How does a small helical protein grip a surface where acidic and basic side chains mingle with exposed backbone? This site on an RloB-like protein from Bacillota poses that problem, since polar groups pulled away from water need new partners.

Target sequence: MNRRCVYYVEGECERQLINSLKEQPGMVVPGKVKVYNVIQKLIPKSQLLTIQKDSIVVFLIDTDVDETKYLSQNIDRIRKYCNNVHIVNLLQVLNFEDEIIRSTDVTKVSELTKSKSISNFKSDFCRMKTEDCRKLLERHHFDIDAIWCTRPPQSFEGFAEDNSKRIILKR

Starting minibinder: DEEAAEYLQKMARKALEKDPKWAGQFYNWAYRMFGMALRKMKSATPEERKEIVAKYKGKVEKEFEVMFGQ

This is the structural model for those sequences.
């Protein structure tokens, strides 16, 4: 069975990361990546109706803001309007930078991109070619089993589970 | 490395005492971090090995604070 993902990610750096993982055959379930803040707004019904039967919908979200109303509503709306869709929450604790440190050999993100400062990291990471991003992650020992797997803030614990395995293909 | 294994078991026991619900995930993550450290140590001098071990112990201790807090 060919399962497809629709990835709803917090920002452009998350899109870059997922795209780099997709470049490795058999690394993650393939699918369209959309930058959409599911914590702060509802996914339009017209968009939900385009989600194919038996899909995986992935929410890759930050947990640095203590608010889950729209997340819950988006989950409920997917269950209402979509057919047999599995929802996977990939929680960043607290954000993208923290997850990069957790899943690689760096102790600060500027080490990964050789940026002038930590504040330049996101720009540098998002601007590089996706292939270069993939190679950079490999050089720094990126471990997909070490990302999105830590304890979130209390308000997000009801959304936490070991869900990263549902998008990781056997390697 | 026997010393790394003993350190991980020590930290796993501390995590279990703090919160059994999350101790398993902490241990699994820490185990993977030390696996990463071992790969880097294959081509490392004895001095570099000490630095690598200290670095990854720091990552593990920082994560312990994140998951269990003080």
């Amino acid at each position: 069975m060919n399962r497809r993902c629709v990835y709803y990610v917090e920002g452009e750096c998350e899109r870059q990361l997922i795209n780099s993982l997709k470049e490795q055959p058999g690394m993650v379930v393939p699918g369209k990546v959309k930058v959409y803040n599911v914590i702060q707004k509802l996914i339009p019904k017209s968009q939900l109706l385009t989600i194919q039967k038996d899909s995986i919908v992935v929410f890759l979200i930050d947990t640095d803001v203590d608010e889950t109303k729209y997340l819950s509503q988006n989950i409920d709306r997917i269950r209402k309007y979509c057919n047999n869709v599995h929802i996977v929450n990939l929680l960043q604790v607290l954000n993208f930078e923290d997850e990069i440190i957790r899943s690689t050999d760096v102790t600060k993100v500027s080490e990964l991109t050789k940026s002038k400062s930590i504040s330049n990291f996101k720009s540098d990471f998002c601007r590089m070619k996706t292939e270069d991003c993939r190679k950079l992650l490999e050089r720094h020992h990126f471990d997909i089993d070490a990302i999105w797997c830590t304890r979130p803030p209390q308000s997000f614990e009801g959304f936490a589970e070991d869900n990263s395995k549902r998008i990781i293909l056997k390697r | 490395d026997e010393e790394a294994a003993e350190y991980l078991q020590k930290m796993a026991r501390k995590a279990l005492e703090k919160d059994p619900k999350w101790a398993g995930q902490f241990y699994n993550w820490a185990y993977r971090m030390f696996g990463m450290a071992l790969r880097k140590m294959k081509s490392a001098t004895p001095e570099e090995r000490k630095e690598i071990v200290a670095k990854y112990k720091g990552k593990v201790e920082k994560e312990f604070e994140v998951m269990f807090g003080q």

All structures and binding effects here are computed, with nothing measured experimentally. Residues numbered up to 70 below are the binder's, and higher numbers are the target's. Each round mutates the current lead, initially the starting minibinder.

## Round 1

Problem: What is the verdict on K to E at position 55, E to I at 63 and M to L at 67?

Solution: Unfavorable, with far weaker predicted binding. The original helix 3 residues reach target D105, T107, R102, T150 and R151. The variant cannot be placed reliably, so no single mutation can be blamed.

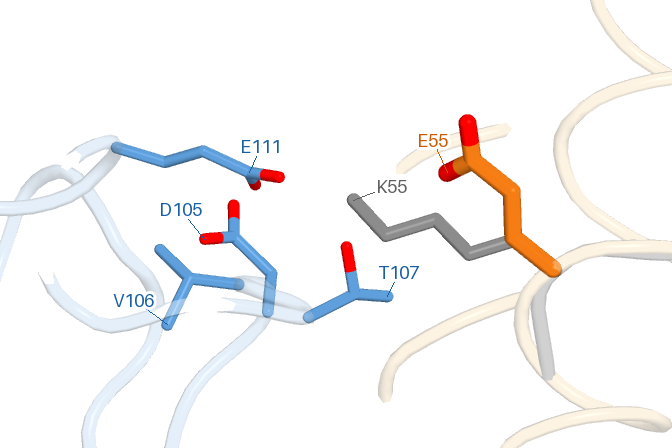
K to E at position 55, overlaid on the earlier pose near D105 and T107, with the old side chain gray, the new orange and the target blue. Each close-up shows one of several predicted models, with close polar atoms joined by dashes; the text goes by what most predictions agree on, which may be fewer bonds.

## Round 2

Problem: Is the target held less tightly after R to S at position 32, K to R at 40 and E to I at 63?

Solution: Yes, far less tightly in the prediction. In the lead, R32 forms salt bridges with target D143 and D145. Short, neutral serine cannot replace them, a plausible cost, though the variant's binding geometry is uncertain.

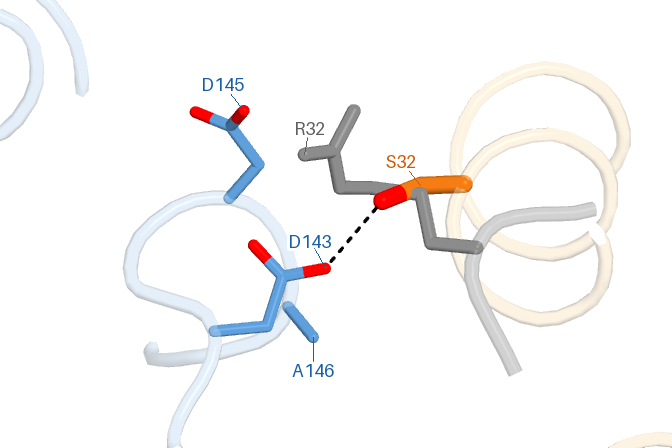
R to S at position 32, near D143 and D145.

## Round 3

Problem: Is affinity likely to rise or fall with Q to E at position 25, K to Y at 59 and V to W at 66?

Solution: Likely to fall sharply. Q25 hydrogen-bonds to the target backbone at C149, and K59 at I101, T104 and V106, while V66 only grazes V93 and R102. Disturbing those bonds may matter, but no dependable complex emerges.

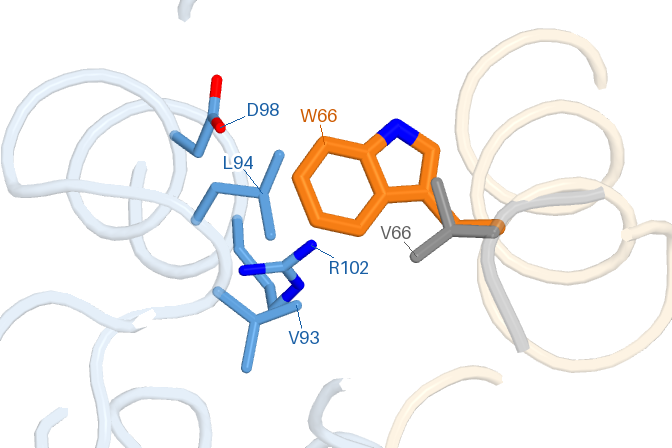
V to W at position 66, overlaid on the earlier pose near V93 and R102.

## Round 4

Problem: Should R to K at position 32, K to Q at 40 and Y to H at 56 enhance or reduce affinity?

Solution: Neither is expected, so the lead stays. K32 keeps the salt bridge to target D143 and rests against D145. Q40 touches D105 without a charge pair, and H56 scarcely reaches it. Some salt bridges therefore look dispensable, although new contacts from binder R39 and K59 may compensate.

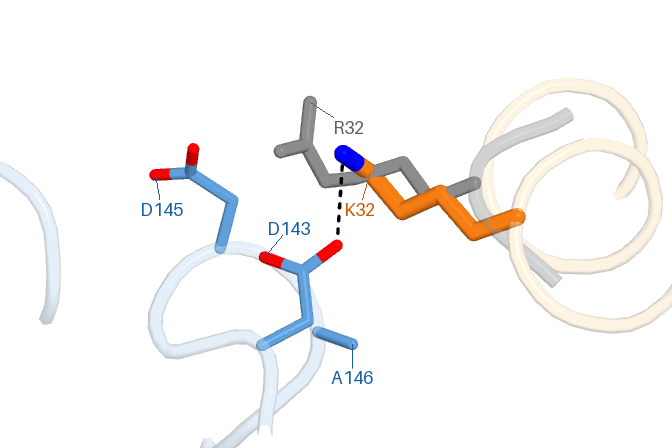
R to K at position 32, near D143 and D145.

## Round 5

Problem: Does binding go down after W to E at position 22, K to R at 55 and M to Q at 67?

Solution: Yes, modelled binding drops steeply. E22 loses tryptophan's packing against target R151 and P152, and Q67 leaves R151 for T150. R55 gains a salt bridge to E111, but the binder shifts and Q25 loses its backbone bond to C149. Uncovering R151 may contribute.

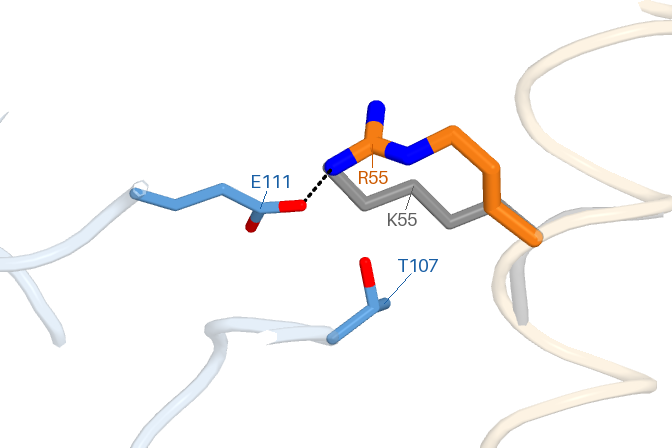
K to R at position 55 near T107 and E111, with the old binder overlaid on the new pose.

## Round 6

Problem: Would D to Q at position 19, M to H at 36 and F to Y at 68 beat the current lead?

Solution: Probably not; the variant is predicted to fall short. Loop residue 19 loses its salt bridge to target R151, residue 36 loses T104, and residue 68 still only brushes R151. Binder R39 gains D105 and H141, apparently too little compensation when R32 also releases D145.

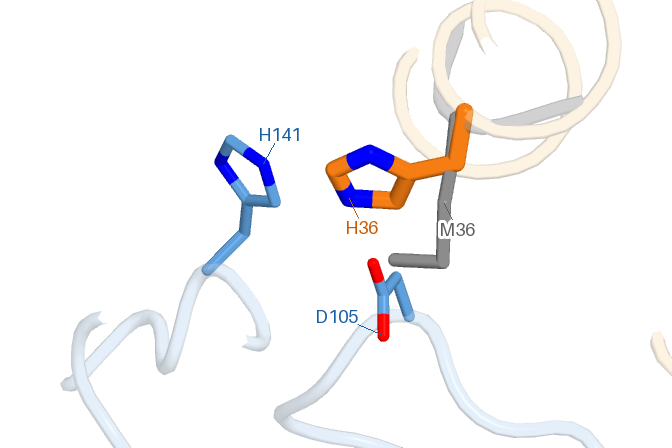
M to H at position 36 near D105 and H141, with the old binder overlaid on the new pose.

## Round 7

Problem: What is the verdict on Q to M at position 25, K to I at 59 and E to D at 63?

Solution: Unfavorable, with much weaker computed binding. Methionine and isoleucine side chains cannot hydrogen-bond to the target backbone, and aspartate shortens the reach toward R102. Without a trustworthy structure, these remain possible causes.

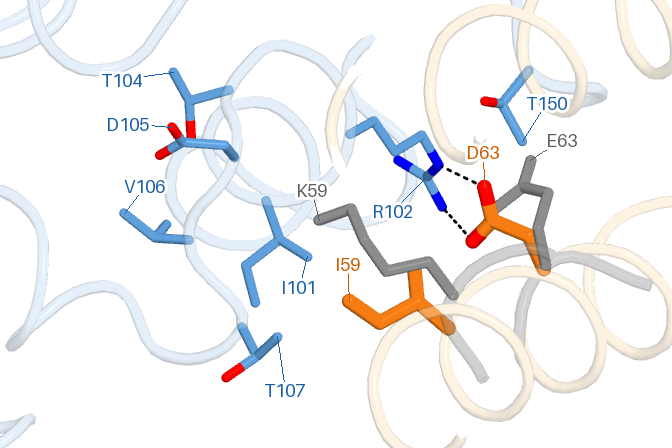
K to I at position 59 and E to D at 63, near I101, R102 and T104.

## Round 8

Problem: Does the grip loosen after R to W at position 32, K to F at 59 and F to R at 68?

Solution: Yes, the predicted grip loosens greatly, and no convincing arrangement appears. Aromatic rings replace the positive groups facing target D143, D145 and the backbone around T104, which probably suits those oxygen-rich spots poorly.

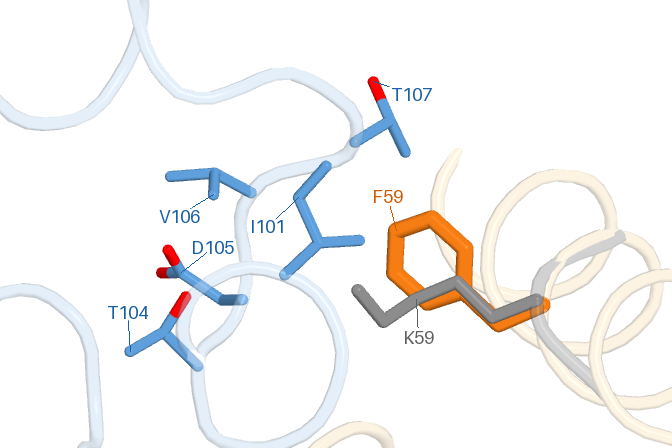
K to F at position 59, overlaid on the earlier pose near I101, T104 and V106.

## Round 9

Problem: Is E to Y at position 63 likely to gain or lose affinity?

Solution: Likely neither, and the lead stays. Tyrosine trades a salt bridge to target R102 and a hydrogen bond to T150 for packing against both, suggesting that negative charge is optional here.

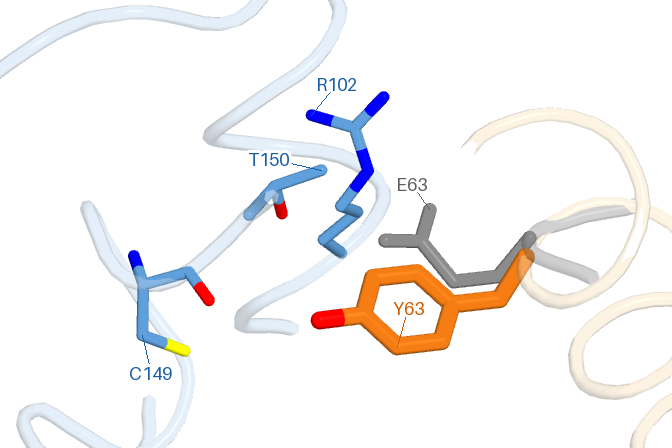
E to Y at position 63, near R102 and T150.

## Round 10

Problem: Is K to L at position 40 expected to enhance or reduce affinity?

Solution: It is expected to enhance it, and this becomes the current lead. The helix 2 residue gives up target D105, salt bridge included, but still lies against H141. Leucine may cover that ring without the cost of stripping water from a charge.

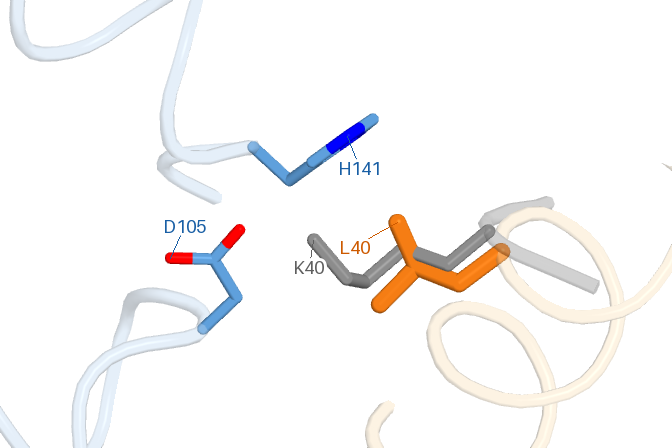
K to L at position 40, near D105 and H141.

## Round 11

Problem: Does binding go down after G to L at position 35?

Solution: No, predicted binding stays level, and glycine is retained. Neither residue makes lasting contact with the target from this spot on helix 2.

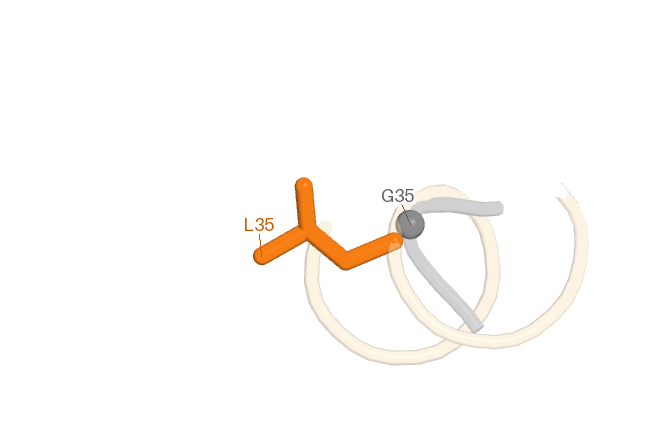
G to L at position 35, with no target residue close enough to draw.

## Round 12

Problem: Would M to Y at position 36, L to I at 40 and K to Y at 55 outdo the current lead?

Solution: Probably not; predicted binding falls far short. In the lead, M36 nestles against target T104, D105 and H141, with L40 also on H141. A rigid ring might crowd this patch, but the variant's placement is unresolved and the mutation at 55 may also matter.

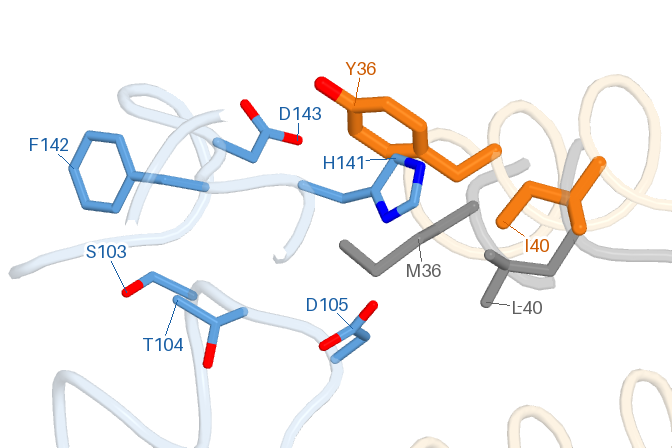
M to Y at position 36 and L to I at 40, near T104, D105 and H141.

## Round 13

Problem: What is the verdict on D to S at position 1, E to Q at 63 and E to D at 65?

Solution: Favorable, with stronger predicted binding, so all three carry forward. Q63 replaces the salt bridge to target R102 with a hydrogen bond and keeps its bond to T150. Positions 1 and 65 lie off the interface, but this round cannot apportion credit.

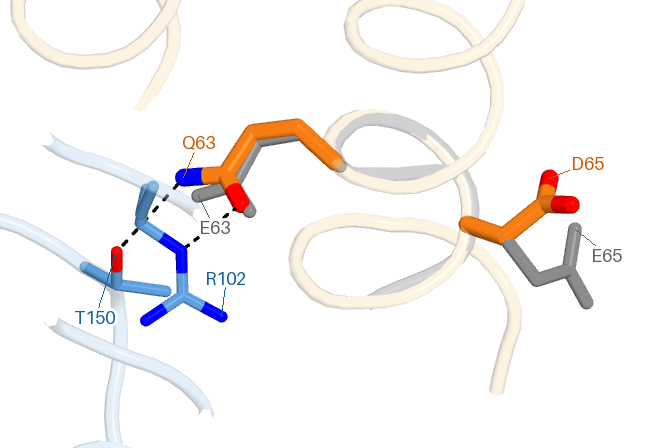
E to Q at position 63 and E to D at 65, with target R102 and T150.

## Round 14

Problem: Is the target held less tightly after Y to F at position 56, E to Q at 61 and K to A at 62?

Solution: No, more tightly as modelled, giving a new lead. Y56 only skims target D105 by now, and none of the replacements steadily touches the target. Binder M33 gains packing against R102, and K59 against I101 and T107, so these helix 3 mutations may act indirectly.

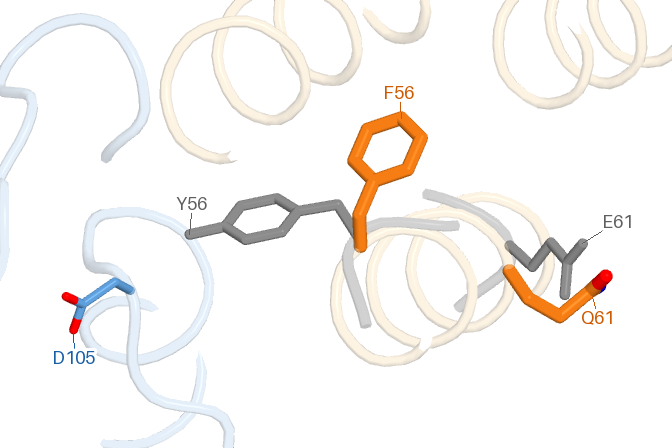
Y to F at position 56 and E to Q at 61, with target D105.

## Round 15

Problem: Is Q to E at position 63 likely to gain or lose affinity?

Solution: Likely neither, so Q63 stays. The salt bridge to target R102 returns, while binder M33 loses its contact there. Again, the charge brings no evident net benefit.

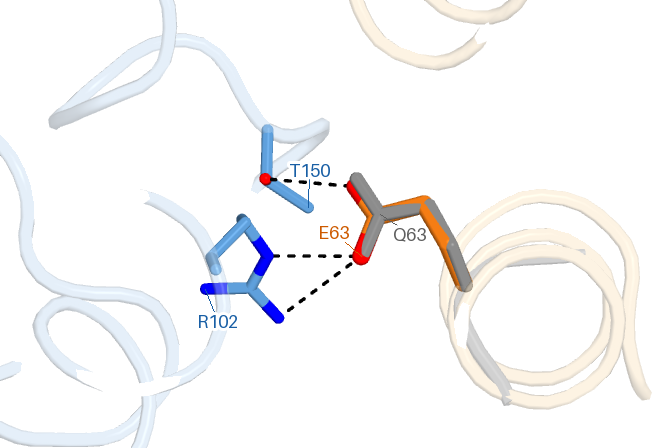
Q to E at position 63, near R102 and T150.

## Round 16

Problem: Should L to I at position 40 enhance or reduce affinity?

Solution: Neither is expected, and L40 remains. Isoleucine keeps target H141 and adds contact with D105. This tolerance points toward one or both tyrosines as the trouble in round 12, although the lead has since changed.

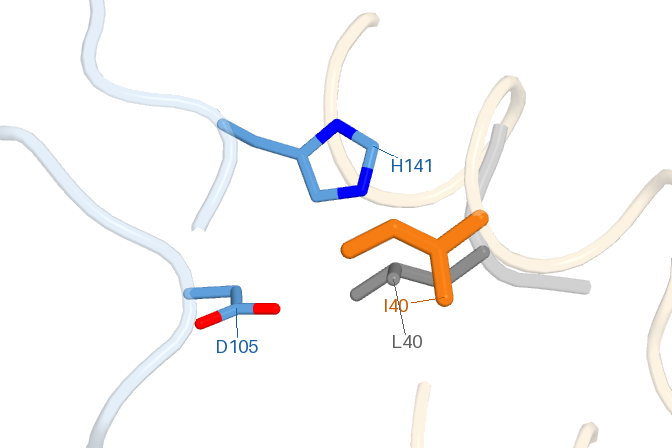
L to I at position 40, near D105 and H141.

## Round 17

Problem: Does binding go down after M to L at position 67?

Solution: Yes, computed binding declines, so M67 stays. Both residues pack against target R151 and hydrogen-bond to it through their own backbone, so the contacts do not explain the loss.

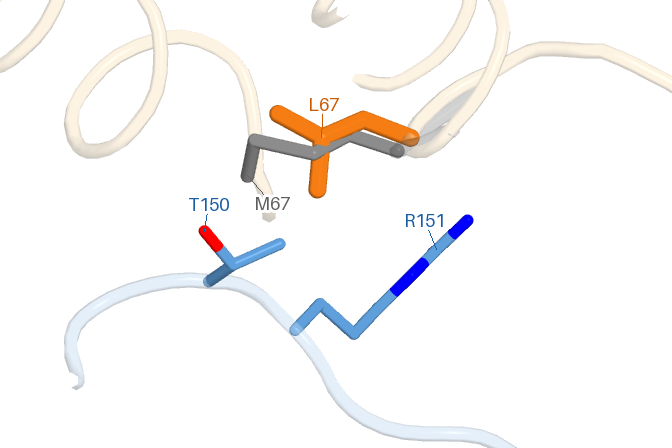
M to L at position 67, near T150 and R151.

## What this target wants

The best design is the lead from round 14, with a confidently modelled interface and far better predicted binding than the start.

Final sequence: SEEAAEYLQKMARKALEKDPKWAGQFYNWAYRMFGMALRLMKSATPEERKEIVAKFKGKVQAQFDVMFGQ

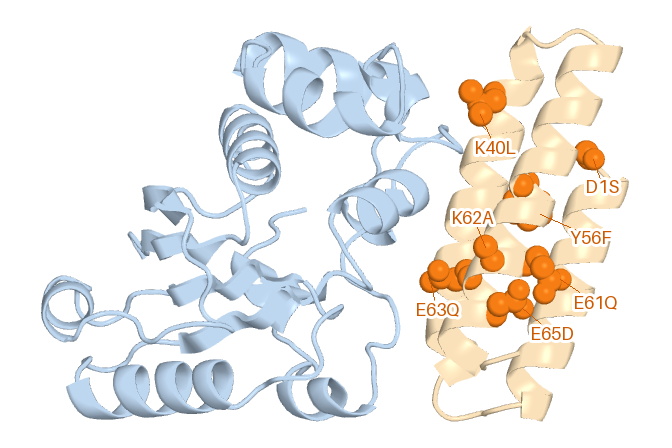
The final complex, with the target pale blue, the binder pale orange and side chains that differ from the start as orange spheres.

The predictions favor an interface carried by binder helices 2 and 3. Q25, W29 and K59 supply hydrogen bonds to the target backbone, and a positive residue at 32 meets D143 and D145. Acidic D19, aromatic W22 and flexible M67 surround target R151. Near H141, the predictions favor methionine at 36 and leucine or isoleucine at 40. Facing R102, position 63 accepts glutamine, glutamate or tyrosine.

The clearest mutation to avoid is leucine at 67, which lowers predicted binding by itself. Replacing K59, removing the charge at 32 or the ring at 22, putting a ring at 36, changing K55 and placing isoleucine at 63 also look risky, though each is tested only alongside other mutations.